This post follows a small helical binder as it is modified against cellular retinoic acid-binding protein 2-like, from Neoptera.

Target sequence: MASLVGNYQHVKNENLDEYFKVIGVPYIPRKMMSMTSPRLEISKAEDDKWSIRIITMMRTVELTFKIGEEFEESMPAGVTLKNVASLEEDGSLVIKSEGPNNTKVTRKYDLQDDQIILTMTHEESGIAAKRYFQKIP

Starting binder, 88 residues: GLKKLIKKLGKAMKKEPESDIDELKTTVKWLIEFFPFDDDFKKKIRKMLKKLKKAIKNKKNPKEVKKELAELILKIMKRYVKEKEDEQ

This is the structural model for those sequences.
Amino acid sequence: MASLVGNYQHVKNENLDEYFKVIGVPYIPRKMMSMTSPRLEISKAEDDKWSIRIITMMRTVELTFKIGEEFEESMPAGVTLKNVASLEEDGSLVIKSEGPNNTKVTRKYDLQDDQIILTMTHEESGIAAKRYFQKIP
Amino acid sequence: GLKKLIKKLGKAMKKEPESDIDELKTTVKWLIEFFPFDDDFKKKIRKMLKKLKKAIKNKKNPKEVKKELAELILKIMKRYVKEKEDEQ
């Protein structure tokens, strides 16, 4: 059975600028993110605690969580997201997030062959972006 | 690495007229929270933003205000590069 656990290198984006724009990220930060190629590390501990690390030259962001349990995520400019992760039957991982002003976004990690496709959707507008990560040893 | 990225961002920022004053101010606020700066530095930057807001009310040229904000954004990013270099 294929597993999301592993190390991945970013290869490309689709529609990333439009997604970040609709969720309110200013121009310079959007350019900053589009110019970086993060490494993605996904792990799961024995107690079923998940870790997703997004590693760039500027910082490492780490999400730690258990399926079904709400967890907080601190965003720049003082924004806090309330997140719940679920695991779908096909092995994909879905994180549903709610921010201020009833903002709702969804991040879905799909494994297709040796690639993770991260789909980020702004639910109110339907605008979505994709980030592609190739598995590495 | 990080120096090269900041140089590219500086070049893009100088050539992009898209950002208005409000967006540039939001960028400053975003960056001082994105990077792990101490509270004294954050307070200093917020005080500089207050001065620029007052300058707008006193009819300072909007083009000059945008230039000062762009330079502040670069200052913030360069400060982070220096702090990372000094840590290790």

Nothing here was measured in a laboratory: the structures and the effects on binding are all computational predictions.

Q: The starting design is the first current lead. Near the end of the binder's helix 1 sits E16. What happens with the substitution E16->A?

A: Predicted affinity is about the same, so the current lead keeps E16. Before the change, E16 both hydrogen-bonds to and rests against the target's Y27. Alanine is too small and nonpolar to make that hydrogen bond, though A16 still touches Y27. Elsewhere, the binder's Y80 gains a hydrogen bond to the backbone of the target's M57, while E33 loses its packing against A77. The likely reading is that the E16 hydrogen bond adds little here, or that its loss is offset by other shifts.

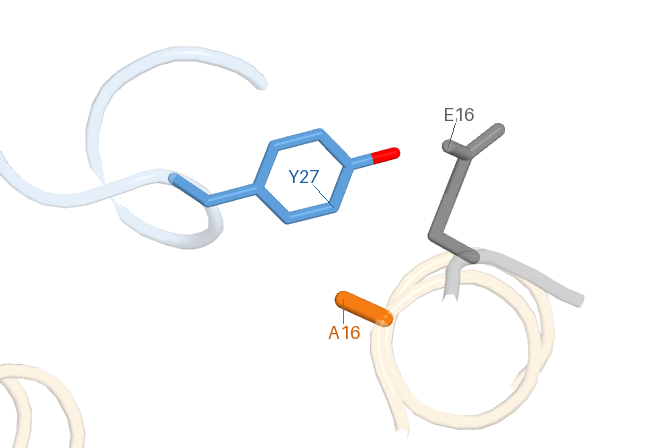
Close-up of E16->A with the target's Y27, the old side chain in gray, the new one in orange and the target in blue. Each close-up shows one of several predicted models, with close polar atoms joined by dashes; some don't hold up in repeat predictions, and the text doesn't count them.

Q: W30 lies in the binder's helix 2. How does the next candidate, W30->E, compare?

A: It is expected to reduce affinity by a large margin, and W30 stays. In the current lead, the tryptophan covers a mostly nonpolar patch of the target: P26, P29, P76 and A77. Once it becomes glutamate, the model no longer places residue 30 reliably against the target. A plausible reason is that a charged side chain is a poor substitute for a broad aromatic one on a surface of prolines and alanine.

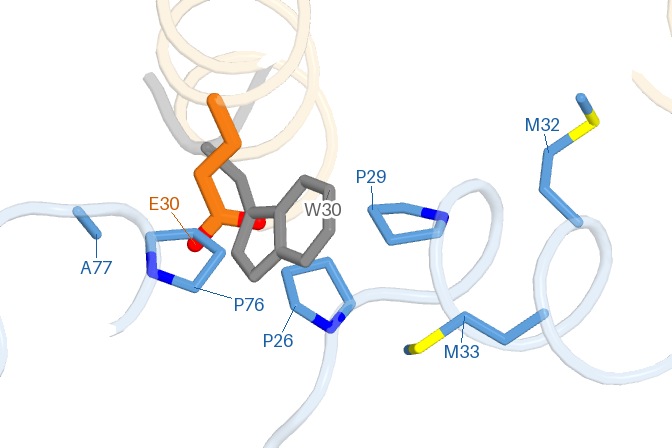
Close-up of W30->E with the target's P26, P29, M32, M33, P76 and A77.

Q: S19 belongs to the loop joining the binder's helices 1 and 2. What does S19->N do?

A: Predicted affinity hardly moves, and the current lead is unchanged. S19 makes only slight contact with the target's Y27, and N19 makes no lasting contact with the target at all. The binder's L9 picks up packing against I28. Asparagine is polar and uncharged, as serine is, so this may simply be a mild swap at a spot that contributes little direct contact.

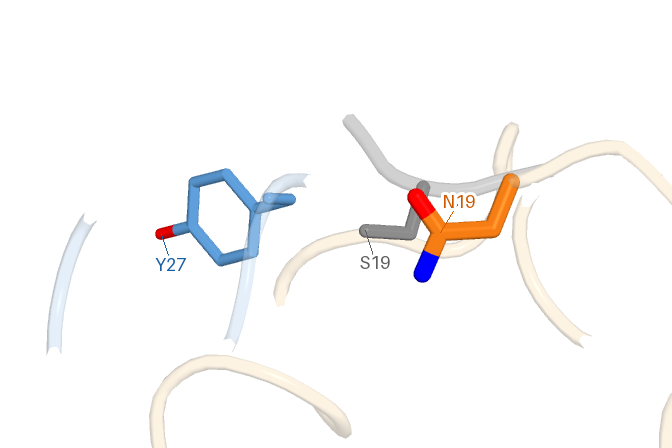
Close-up of S19->N with the target's Y27.

Q: L5 is on the binder's helix 1. What follows from the substitution L5->F?

A: Predicted affinity is higher, and the candidate becomes the current lead, with F5 carried forward. L5 rests on the target's M35, M57 and M58. F5 instead packs against K31, M32 and M35, so it keeps M35 but trades the two loop methionines for neighbors on the target's helix. Phenylalanine offers a larger, aromatic surface, which probably suits the methionine side chains in its new surroundings.

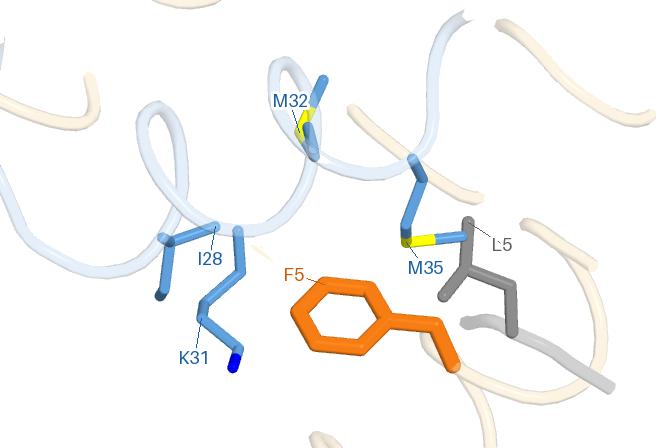
Close-up of L5->F with the target's I28, K31, M32 and M35, the old binder laid onto the new pose.

Q: Just after the binder's helix 2 comes a loop containing P36. On the lead with F5, how does P36->Y fare?

A: This substitution is expected to reduce affinity, so the proline remains. P36 has only a glancing contact with the target's M58, whereas Y36 packs against R59, and W30 also gains a contact with P26. Counted as contacts, that looks like a gain, so the contacts do not explain the result. One possibility is that the loop benefits from the rigidity of proline, which tyrosine lacks.

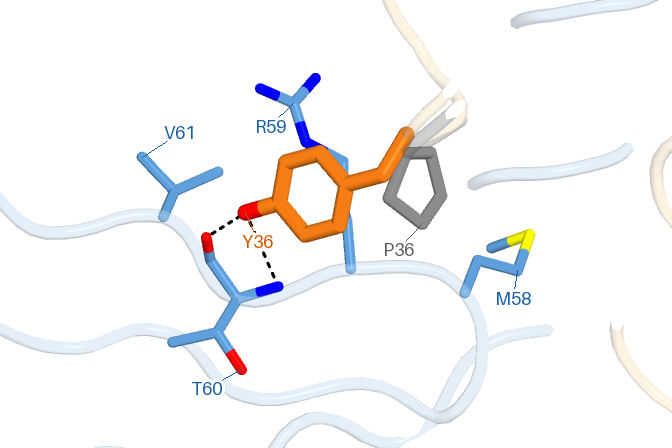
Close-up of P36->Y with the target's M58, R59, T60 and V61.

Q: E33 sits late in the binder's helix 2. What does the candidate with E33->F show?

A: Predicted affinity is lower, and E33 is retained. The glutamate packs against the target's P76, and its side chain hydrogen-bonds to the backbone of A77 and G78. F33 spreads over R59, V61, M75 and P76, and its own backbone hydrogen-bonds to R59, but its side chain cannot replace the lost pair of hydrogen bonds. Other contacts shift too: L2 reaches M57, F5 reaches the target's T36 and F34 reaches M33, while E23 loses its hydrogen bond to the backbone of Y27, W30 lets go of A77 and Y80 of M58. The extra nonpolar contact apparently does not make up for the missing polar ones.

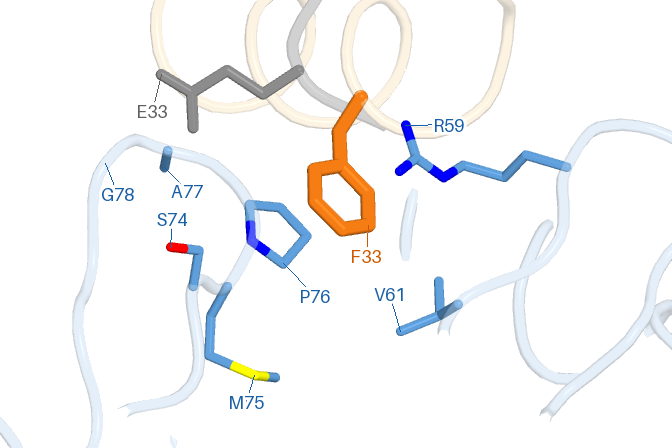
Close-up of E33->F with the target's R59, V61, S74, M75, P76, A77 and G78.

Q: What if the same position receives a flexible nonpolar side chain instead, E33->M?

A: Here again the substitution is expected to reduce affinity, and the current lead still has E33. M33 of the binder packs against the target's P76 and A77, so it stays in the same neighborhood, but the side-chain hydrogen bonds to the backbone of A77 and G78 are gone. New contacts from W30 to P26 and from I73 to I28 do not rescue it. Both nonpolar replacements lose the same hydrogen bonds, which suggests that a polar side chain matters at this position.

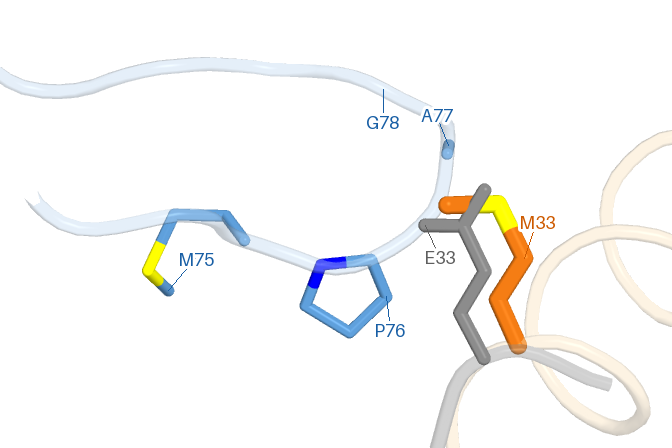
Close-up of E33->M with the target's M75, P76, A77 and G78.

Q: F35 follows helix 2, at the start of the binder's loop. What is the effect of F35->A?

A: Predicted affinity is much lower, and F35 stays in the lead. The phenylalanine packs against the target's M32 and M58. Alanine, with most of that side chain missing, only grazes M58. Two neighbors lose ground as well: W30 no longer contacts A77, and F34 no longer contacts R59. The simplest inference is that the binder gives up aromatic surface that had been covering two methionines.

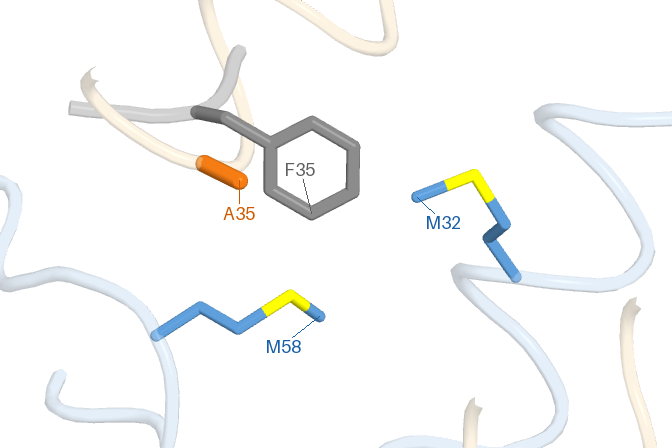
Close-up of F35->A with the target's M32 and M58.

Q: Next door is F34, at the end of the binder's helix 2. How does F34->Q perform?

A: It does far worse in the prediction, leaving the current lead as it was. F34 packs against the target's M32, M58 and R59. Q34 has only marginal contact with R59 and P76, and both K29 and W30 lose their packing on A77. Glutamine is polar and has no aromatic ring, so it is likely a weak partner for the methionines that phenylalanine covers.

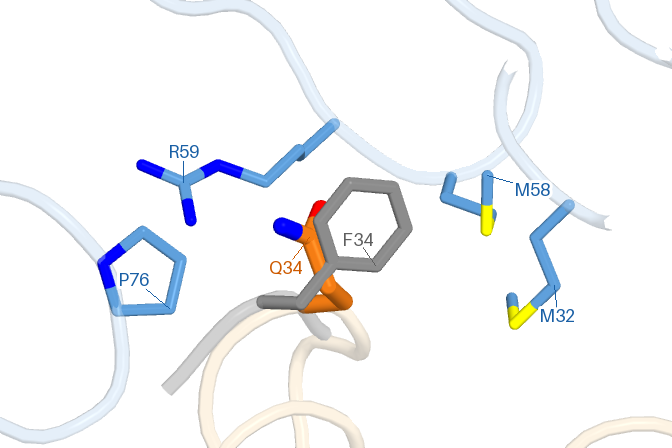
Close-up of F34->Q with the target's M32, M58, R59 and P76.

Q: T27 is in the first half of the binder's helix 2. What does the small substitution T27->S change?

A: Predicted affinity is lower, and T27 is kept. At the position itself nothing seems to be missing: T27 touches the target's I28 and P29, and S27 touches those two plus P26. Around it the picture is mixed. L2 gains M57, F5 gains T36 and W30 gains M32, while E23 loses P26, W30 loses A77 and F35 loses M32. Serine lacks threonine's methyl group, and that small loss of nonpolar surface may matter, but the contacts alone do not settle it.

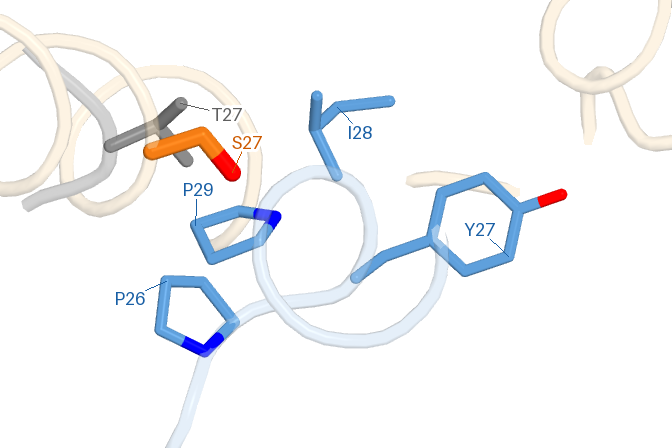
Close-up of T27->S with the target's P26, Y27, I28 and P29.

Q: L9 lies midway along the binder's helix 1. With F5 in place, what does L9->V do?

A: Predicted affinity stays level, so L9 remains in the current lead. Leucine and valine both pack against the target's I28, and no other contact is seen to change. Both side chains are nonpolar and they differ modestly in size, which fits a neutral result.

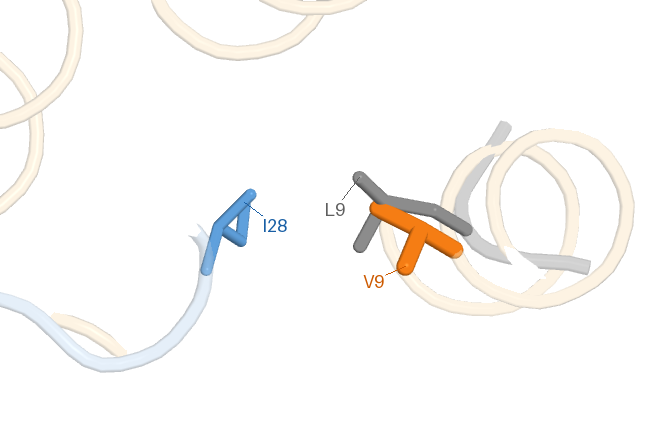
Close-up of L9->V with the target's I28.

Q: L2 is near the start of the binder's helix 1. Does L2->F alter the prediction?

A: Not noticeably: the two versions come out about even, and L2 stays. The leucine makes slight contact with the target's M32, M35 and M58, while F2 packs more firmly against M32 and M35. Added aromatic contact with methionines is therefore no guarantee of a gain. Being so close to the chain's end, residue 2 may be too loosely held for the contact to count for much.

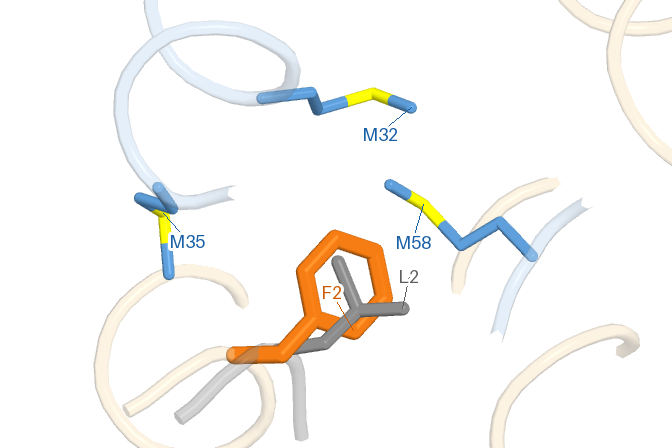
Close-up of L2->F with the target's M32, M35 and M58.

Q: Back at position 9, what happens with a larger aromatic side chain, L9->Y?

A: Predicted affinity is again essentially unchanged, and the lead keeps L9. Y9 packs against the target's I28, just as the leucine does. Since valine and tyrosine both match leucine on this lead, the position seems tolerant of size, probably because its one contact is modest.

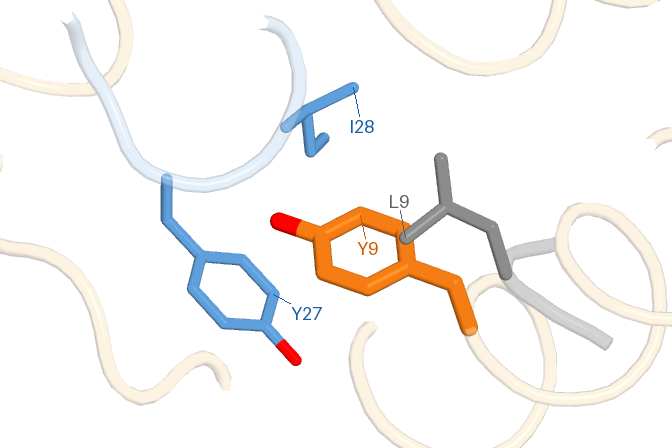
Close-up of L9->Y with the target's Y27 and I28.

Q: Position 30 also returns, this time with a nonpolar replacement. How does W30->L compare?

A: It is expected to reduce affinity strongly, so the tryptophan stays. W30 packs against the target's P29, M33, P76 and A77. L30 still reaches P26, P29, P76 and A77 but loses M33, and the binder's I73 gains I28. The list of contacts is nearly as long as before, yet leucine has a smaller surface and no aromatic ring. Together with the glutamate result, this suggests that being nonpolar is not enough at this position.

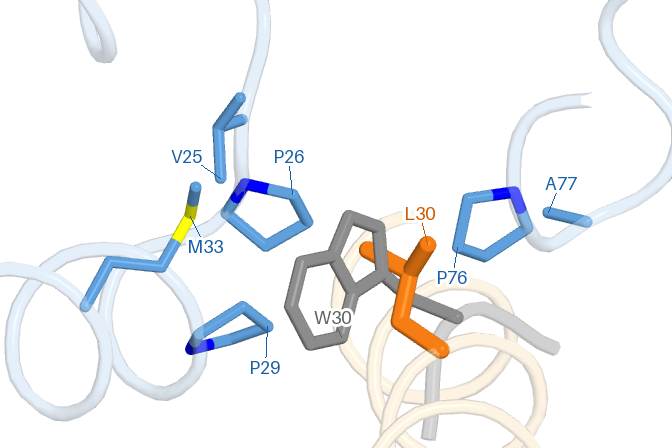
Close-up of W30->L with the target's V25, P26, P29, M33, P76 and A77.

Q: K8 is on the binder's helix 1, beside L9. What does K8->V bring?

A: The substitution is expected to enhance affinity, and V8 joins F5 in the new current lead. In the previous lead K8 has no lasting contact with the target, whereas V8 packs against K31 and M35. F34 also gains P76, while T27 loses I28. A nonpolar side chain is a natural neighbor for methionine, which may be why valine does better than a charged lysine here.

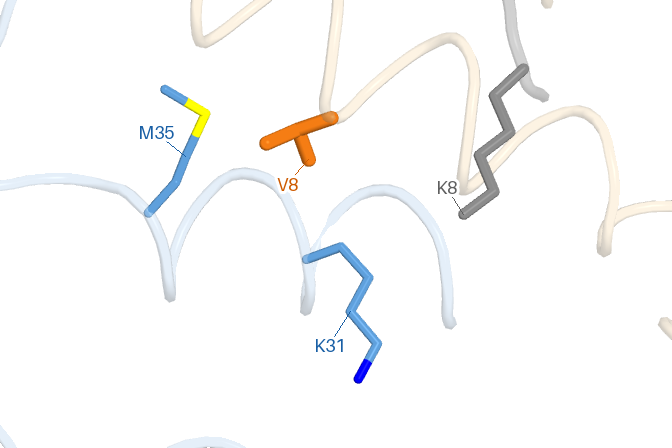
Close-up of K8->V with the target's K31 and M35, the old binder laid onto the new pose.

Q: The loop position 19 gets another candidate, now on the lead with F5 and V8. What is the result of S19->D?

A: Predicted affinity is much lower, and S19 remains. The direct contacts say little, since S19 barely reaches the target's Y27 and D19 has no stable contact. The changes appear in helix 2 instead: T27 gains I28, but E23 loses P26 and E33 loses its hydrogen bonds to the backbone of A77 and G78. Asparagine is neutral in both senses at this position, on an earlier lead, so the negative charge of aspartate is a reasonable suspect, though how it would act is unclear.

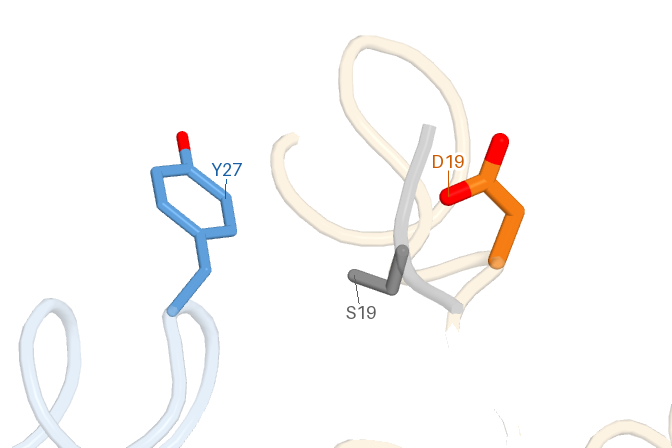
Close-up of S19->D with the target's Y27.

Q: L9->V now comes back, on a lead that has V8 next to it. Does the new setting matter?

A: It does: predicted affinity is higher, and V9 is carried forward alongside F5 and V8. On this lead L9 has no lasting contact with the target, while V9 packs against M32. The same substitution made no difference when residue 8 was lysine, so its value seems to depend on its surroundings. A smaller nonpolar side chain may fit better in this version of the interface, but that remains a guess.

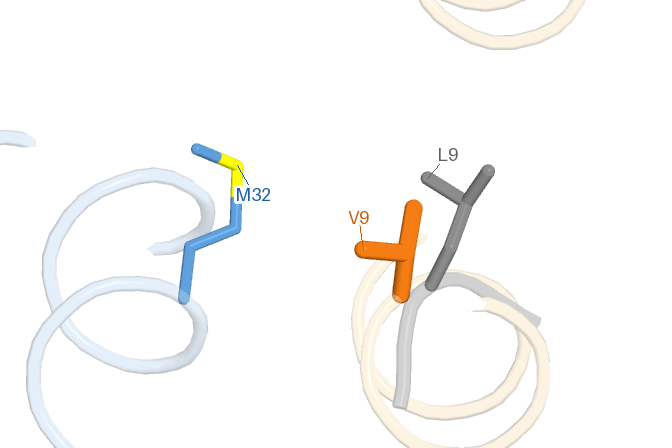
Close-up of L9->V with the target's M32, on the lead that carries V8.

The best design overall carries three substitutions, L5->F, K8->V and L9->V, and its predicted affinity is far higher than that of the starting design.

Final binder: GLKKFIKVVGKAMKKEPESDIDELKTTVKWLIEFFPFDDDFKKKIRKMLKKLKKAIKNKKNPKEVKKELAELILKIMKRYVKEKEDEQ

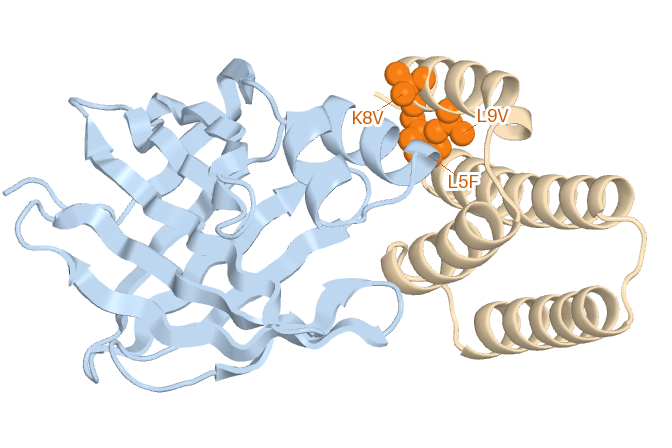
The whole final complex, with the target in pale blue, the binder in pale orange and the side chains that differ from the start as orange spheres.

What does this target want from a binder? The predictions favor a largely nonpolar face built from helices 1 and 2 and the loop that follows, set against the target's methionines, prolines and A77.

The heart of it is aromatic. W30 lies across V25, P26, P29, M33, P76 and A77 of the target, and neither a charged nor a smaller nonpolar replacement holds up in the predictions. F34 and F35 cover M32 and M58, with F34 also reaching R59 and P76. Each was tested with only one replacement, glutamine and alanine respectively, so the safe lesson is to keep the phenylalanines, not that nothing else could work.

Helix 1 favors nonpolar side chains facing M32 and M35: phenylalanine at position 5, valine at 8 and, once V8 is present, valine at 9. Position 9 is otherwise forgiving, and a larger aromatic at position 2 brings no predicted benefit.

Polar groups still have a place. E33 is best kept as glutamate, whose side chain hydrogen-bonds to the backbone of A77 and G78; phenylalanine and methionine both lose that and fare worse. The hydrogen bond from E16 to Y27, in contrast, looks dispensable.

The predictions also advise against aspartate at position 19, tyrosine in place of P36 and serine in place of T27, although the contacts only partly explain why. The broader lesson is that more contacts do not always mean stronger predicted binding: the kind of side chain, and what surrounds it, count as well.